# Designing a minibinder against dihydroneopterin aldolase

How does a small helical protein grip a surface where acidic side chains lie among aromatic rings, prolines and exposed loop backbone? It has to cover the greasy parts while finding partners for the polar groups it takes away from water. That is the problem posed by this site on dihydroneopterin aldolase from Rhodospirillales.

Target sequence: MRISEATLVLRGFEVQASIGIHDFEKAAPQRLLIDIELTLNSAARPEADHIDHVVDYDFLRTETAKLLTARHYELQETLCHDIAEFCLARSEVRHVSVYSRKPDVYPDCESVGFRLMASK

Starting binder, 67 residues: MSELERVKAKLERAKRKKANMARMLNAYLNSENGDDPEELAEAAGLYQEYVDYIAILEAEIRELEAQ

A model of the two together, with the target as the first chain:
Amino acid sequence: MRISEATLVLRGFEVQASIGIHDFEKAAPQRLLIDIELTLNSAARPEADHIDHVVDYDFLRTETAKLLTARHYELQETLCHDIAEFCLARSEVRHVSVYSRKPDVYPDCESVGFRLMASK
Amino acid sequence: MSELERVKAKLERAKRKKANMARMLNAYLNSENGDDPEELAEAAGLYQEYVDYIAILEAEIRELEAQ
Repeated sequence: MRISEATLVLRGFEVQASIGIHDFEKAAPQRLLIDIELTLNSAARPEADHIDHVVDYDFLRTETAKLLTARHYELQETLCHDIAEFCLARSEVRHVSVYSRKPDVYPDCESVGFRLMASK
Repeated sequence: MSELERVKAKLERAKRKKANMARMLNAYLNSENGDDPEELAEAAGLYQEYVDYIAILEAEIRELEAQ
């Protein structure tokens, strides 16, 4: 078997985020859903079934939470950019896809959001 | 899933989203910016959209239940 691509996926990470340009968005946090997909280079794939050989994915949640607690974001675009930057700073990451969405803006759609993809 | 069940699921989601919007509106109204006329109109407009959409879904459920 030859593996052509391996992707680490965080899907539907729900946070309470201070985000948006409107004053009512600045007054209280709202639900935000975040998907992050990391395409890993071959050196990051495990050689054995051990924790020492696996890419730790917890940083996706912890670093995102740090970003959101550090400031109010006016744009989802800026948040996605900052997430992509800390992901691409890791040597094991070749590509990142970040998708952020607000599920509570409009009643008649699931969400409104922004997706960005980036590579080294 | 039946059409009735799909519309009921939409209604329950819309009600949860409306409750979330109501919480944001309450915080906004109690904030120091809560009297800006343009922002108040925007917030009220979004809340009214929820009220109207829920009414549409409730009417659709009544129609389906009458079949």

The binder meets the site with two helices and the loop between them. All structures and changes in binding described here come from computation, not experiment. Every mutation is in the binder, and each mutant is built from, and compared with, the best design so far.

1. What does reversing a charge in helix 2 with E39R do? The mutant is expected to be a weaker binder. E39 rests against target H22 and D23 and hydrogen-bonds to the D23 backbone. Arginine might seem a better neighbor for aspartate, but this mutant cannot be placed reliably, suggesting that glutamate's contacts outweigh the repulsion.

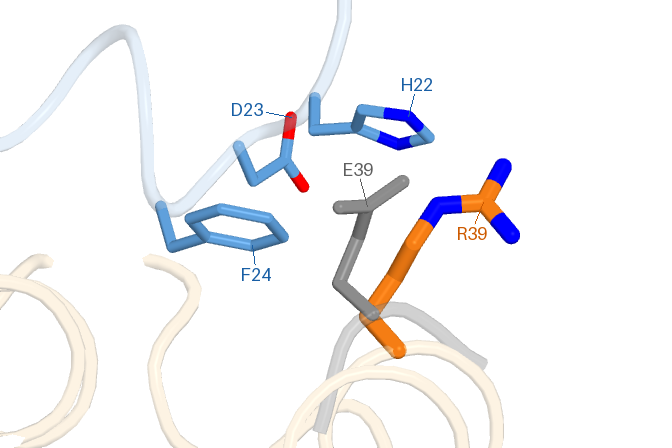
E39R beside target H22, D23 and F24, with the old side chain gray, the new one orange and target residues blue. The close-ups each come from a single predicted structure, whose polar contacts are dashed; the text counts only contacts that most of the models share.

2. How do D36N in the loop and Y50S and Y53M in helix 2 fare together? Binding is expected to be about as strong as before, and they are not kept. N36 removes a negative charge near target D23, and M53 preserves contact with target P107 and D108. S50, however, loses a hydrogen bond to the target's D104 backbone and only grazes P107. Gains and losses may cancel.

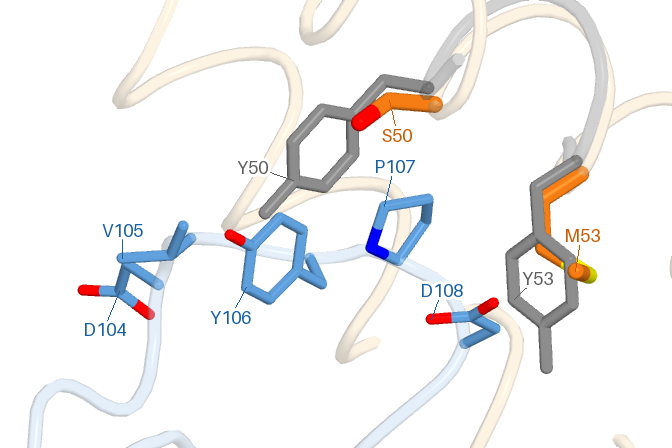
Y50S and Y53M along the target loop from D104 to D108.

3. What about K17H and A27Y in helix 1, with E42L in helix 2? A weaker binder is expected. Originally, K17 hydrogen-bonds to the backbone of target P103 and C109, binder A27 meets target A27, and E42 lies against target H22. No dependable complex emerges, and the three effects cannot be separated.

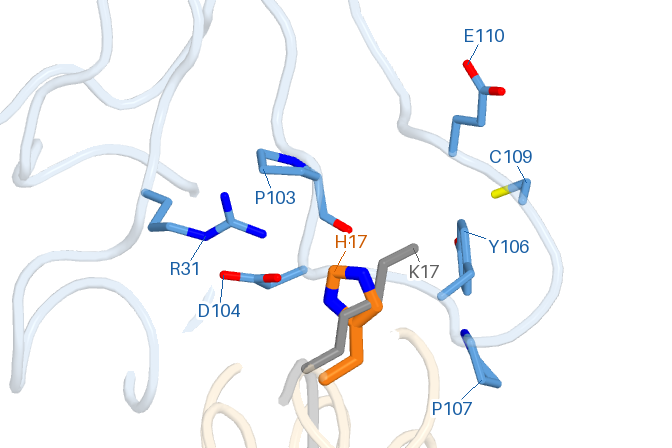
K17H, overlaid on the earlier design's pose, near target P103, D104 and C109.

4. How does pairing N20I with E49N affect binding? This mutant is expected to bind more weakly. Isoleucine cannot make the hydrogen bond from N20, in helix 1, to target D104, and asparagine has less reach than E49, which touches target P107 from helix 2. Either could matter, as the mutant's placement is uncertain.

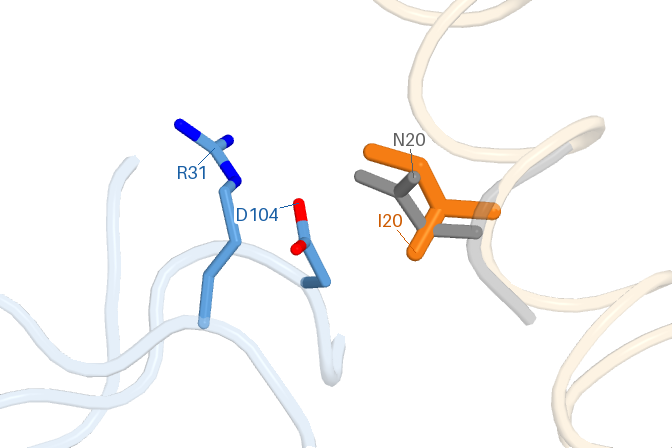
N20I near target R31 and D104.

5. What follows from A43E in helix 2? The result is expected to be a weaker binder. The small alanine sits against the ring of target F24. Glutamate plausibly brings too much bulk and charge to this nonpolar contact, though there is no trustworthy structure to show it.

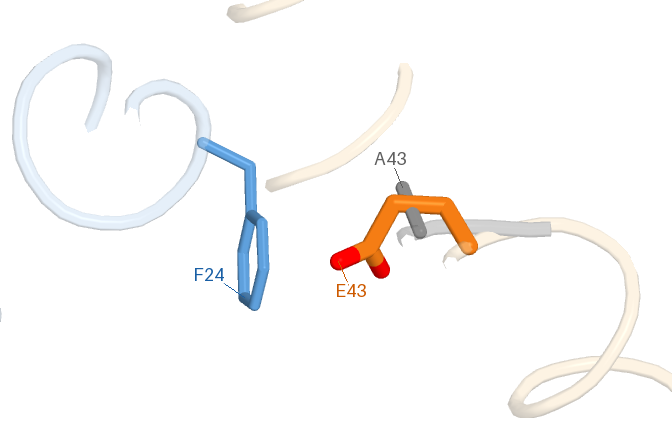
A43E beside target F24.

6. What does K17N do on its own? It is expected to weaken binding, and the binder finds no clear position on the target. Lysine's long chain carries a charged amino group to the backbone of target P103 and C109. Asparagine can also donate hydrogen bonds, but it is neutral and probably too short to span the gap.

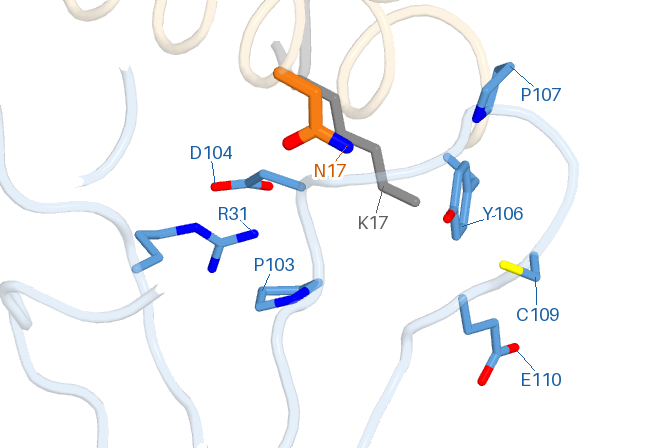
K17N near target P103, D104 and C109.

7. How does the design respond to M24T with Y53H? It is expected to become a weaker binder. M24, in helix 1, lies across target F24, E25 and Q30, while Y53 covers target P107 and D108. Smaller side chains may leave both patches less covered, but the new contacts cannot be modelled with confidence.

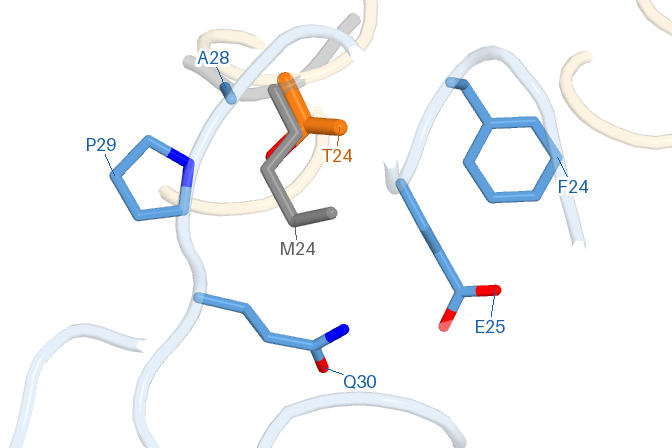
M24T among target F24, E25 and Q30.

8. What comes of exchanging one ring for another with Y50H? The mutant is expected to be a far stronger binder. Histidine keeps the hydrogen bond to the target's D104 backbone and the contact with P107, and adds contact with target Y106. Binder K17 also gains a hydrogen bond to the Y106 backbone and contact with D104. The smaller ring may let both helices settle against this loop. Y50H is carried forward.

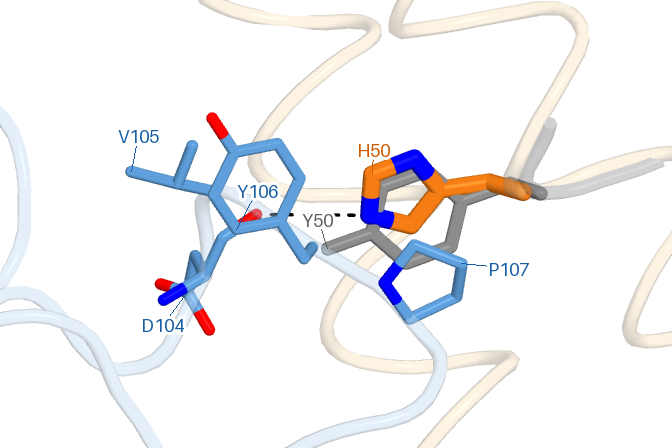
Y50H beside target D104, Y106 and P107.

9. With H50 in place, what do K17D and M24L do? A far weaker binder is expected, with no convincing bound arrangement. Aspartate puts a short, negative side chain where lysine bonded to the target backbone beside acidic D104. That is a likely cause, although branched leucine may also fit target F24, E25 and Q30 less well than methionine.

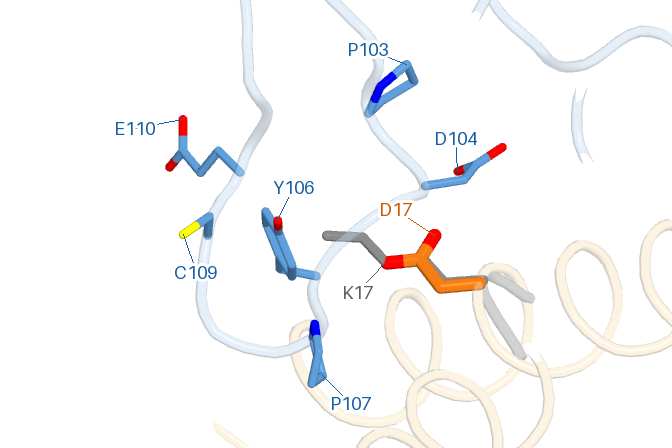
K17D near target P103, D104, Y106 and C109.

10. What is the effect of M24R, L46K and Y53W? Together they are expected to give a weaker binder. R24 hydrogen-bonds to target Q30 but gives up target F24 and E25. In helix 2, K46 only brushes the target rings F24 and Y106 that leucine covered, while W53 retains tyrosine's partners. Binder H50 also loses contact with Y106, so poorer packing on those rings may explain the result.

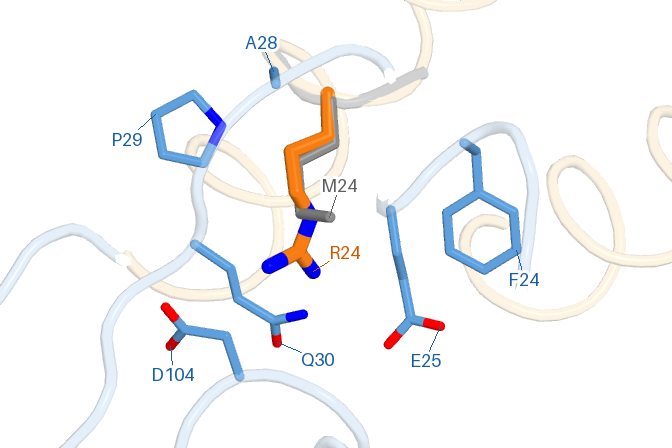
M24R among target F24, E25 and Q30.

11. How about combining K17N, M24L and L46V? This mutant is expected to be a far weaker binder, and its position on the target is unresolved. K17N was already unfavorable alone, and valine has less reach than L46 toward target F24 and Y106. The share due to M24L is unknown.

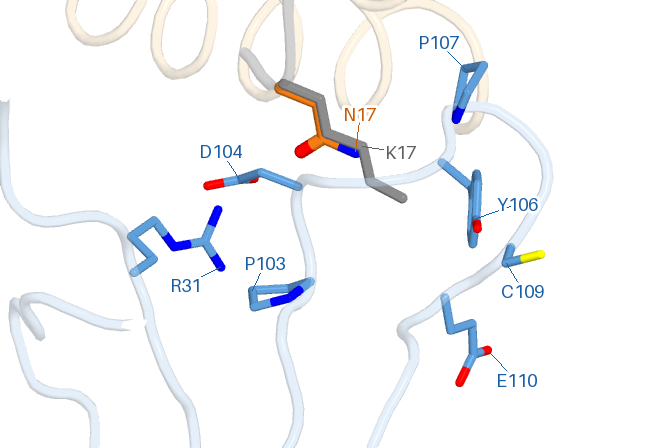
K17N beside target P103, Y106 and C109.

12. What happens when Y53S removes a ring? Binding is expected to be weaker. Serine still touches target P107 but no longer reaches D108, and binder R16 now lies near the like-charged target R31. Methionine and tryptophan both kept the D108 contact, which suggests that it depends on side-chain size.

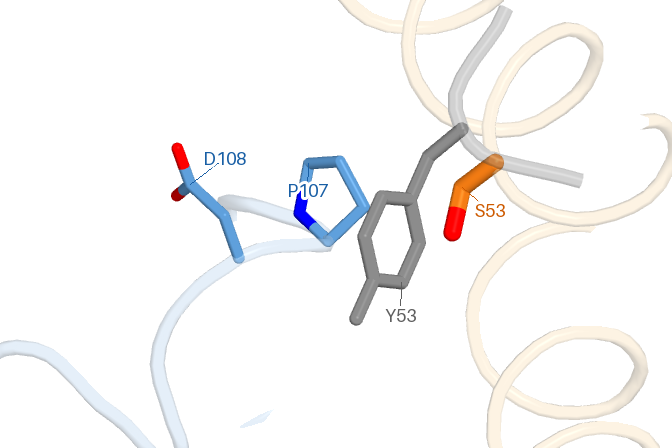
Y53S beside target P107 and D108.

13. Where does E39H leave the design? It is expected to be a weaker binder. Histidine removes the repulsion with target D23 and hydrogen-bonds to that residue, though no longer to its backbone. Elsewhere, binder M21 gains contact with target F24, and binder E42 bonds to target H22. These mostly attractive changes do not readily explain the outcome.

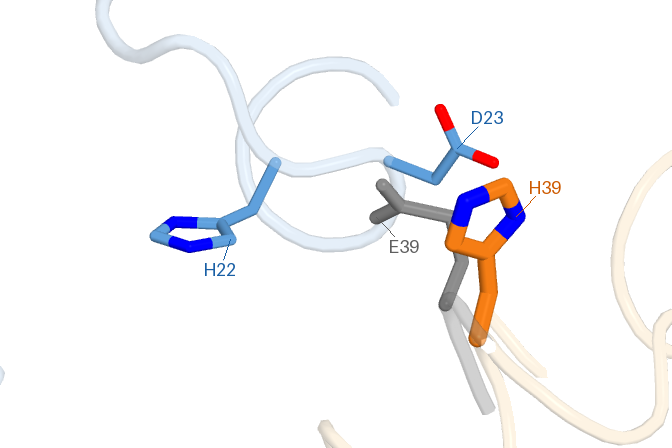
E39H beside target H22 and D23.

14. What do M24H, A43N and L46W produce? The expectation is a far weaker binder. H24 and N43 both hydrogen-bond to the target's F24 backbone, and W46 spreads over target H22, F24, V105 and Y106. Yet binder N20 loses its hold on target D104, and binder Y28 leaves F24. Crowding around F24 may displace contacts worth more than the new ones.

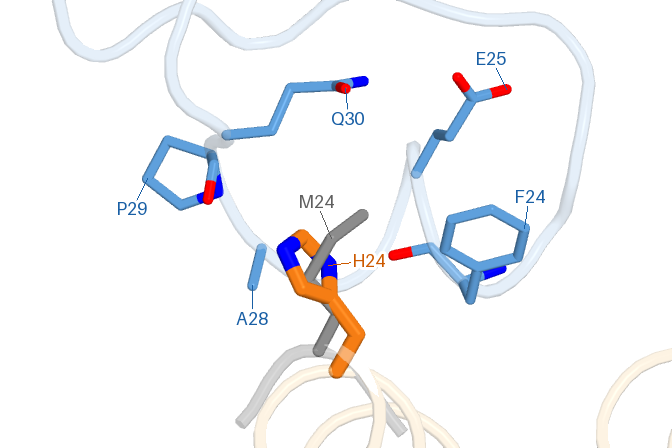
M24H among target F24, A28 and P29.

15. How do A14V and N20F, both in helix 1, change things? The mutant is expected to be a stronger binder. F20 gives up the hydrogen bond to target D104 but lies against both D104 and Q30, while V14 just skims target P107. Binder M24 loses Q30, and binder E39 and E42 gain contact with target F24. Broader packing may repay the lost bond, though neither mutation is tested alone. Both join the best design so far.

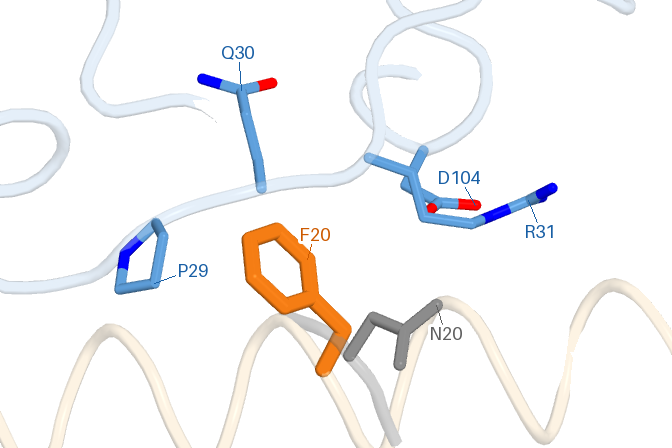
N20F near target Q30 and D104.

16. What results from M21R, E42L and E49M? This combination is expected to be a stronger binder. In helix 1, R21 trades methionine's contact with target V105 for a hydrogen bond to the D104 backbone. L42 keeps target F24 but leaves H22, and M49 reaches target Y106 as well as P107. Removing two acids and adding a base plausibly suits this acidic site. All three are carried forward, including E42L, which earlier appeared in an unfavorable combination.

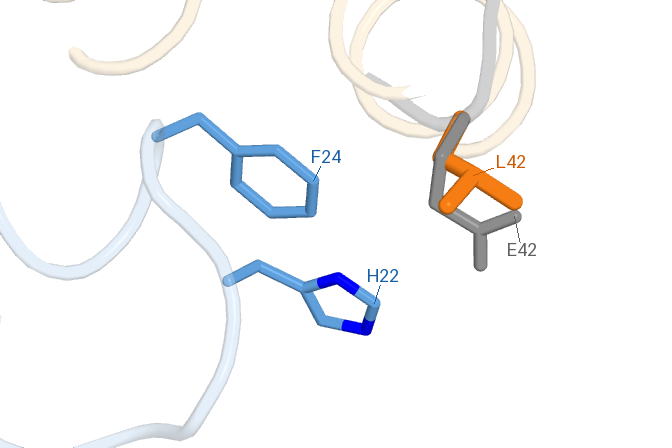
E42L beside target H22 and F24.

17. How does the binder fare with K17I, Y28R and A43F? It is expected to be far weaker, and no credible complex is found. Isoleucine cannot form lysine's hydrogen bonds to the target backbone. Arginine replaces a helix 1 ring lying on target D23 and F24, and phenylalanine adds bulk beside F24. Any of these could contribute.

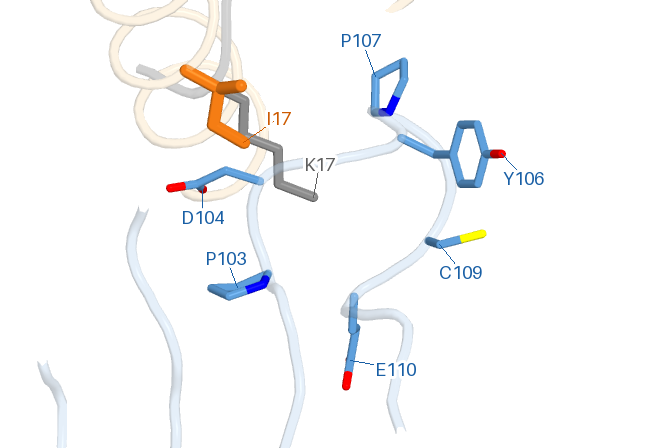
K17I near target P103, Y106 and C109.

18. What does Y28M do alone? It is expected to make a weaker binder. Methionine keeps contact with target F24 but loses D23. Binder E39 also lets go of F24, and binder M24 of target A28, so the broad tyrosine ring may help seat this whole end of the interface.

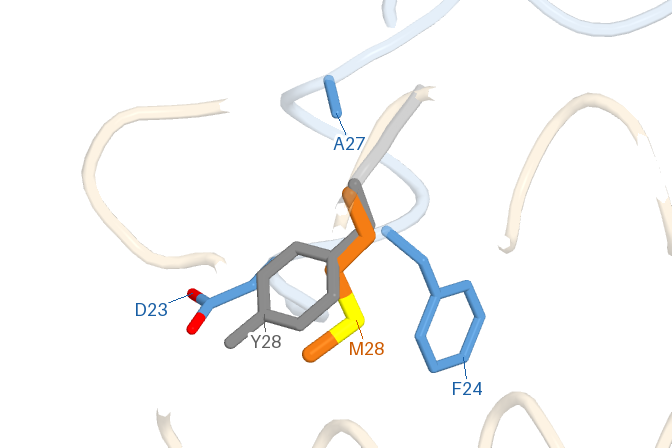
Y28M near target D23, F24 and A27.

19. What about S31L in the loop together with A43W? A weaker binder is expected. L31 makes fuller contact with target A27 than serine did, and W43 still meets target F24. However, binder E39 loses a hydrogen bond to target H22, and binder M24 slips off target A28. Tryptophan may wedge the surfaces apart, though its effect is not isolated.

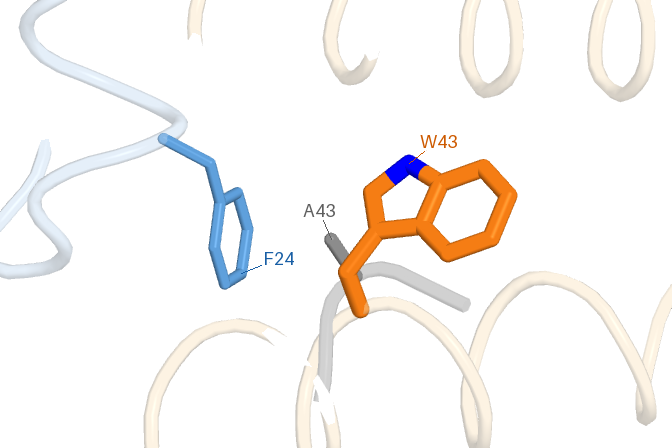
A43W beside target F24.

The best design overall carries A14V, N20F, M21R, E42L, E49M and Y50H, and is expected to be a far stronger binder than the starting design.

Final sequence: MSELERVKAKLERVKRKKAFRARMLNAYLNSENGDDPEELALAAGLYQMHVDYIAILEAEIRELEAQ

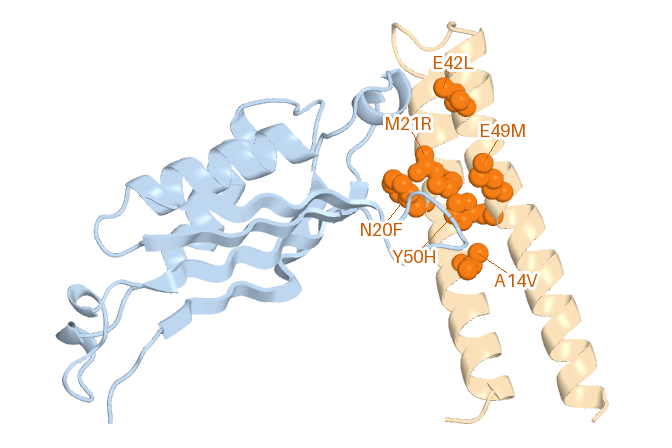
The final complex, with the target pale blue, the binder pale orange and side chains that differ from the start as orange spheres.

What does this target want from a binder? Along the target loop from P103 to C109, the predictions favor long, positive hydrogen-bond donors that reach the backbone: binder K17 above all, accompanied by R21. Every mutant that replaces K17 is predicted to bind more weakly. Histidine at binder position 50 gives the clearest single gain. In the final model it lies against target Y106 and P107, without its earlier hydrogen bond. Large side chains at binder positions 20, 49 and 53 complete the cover of this loop.

Around target F24, the predictions favor a largely nonpolar collar of binder M24, Y28, L42 and L46, with a small alanine at 43. They also favor E39 over arginine or histidine, despite the nearby target D23. They argue against enlarging position 43, trimming position 53 to serine, or placing charges at 24 and 46, although that last warning rests on combined mutations. Extra contacts or hydrogen bonds do not ensure stronger predicted binding when existing ones are lost along the way.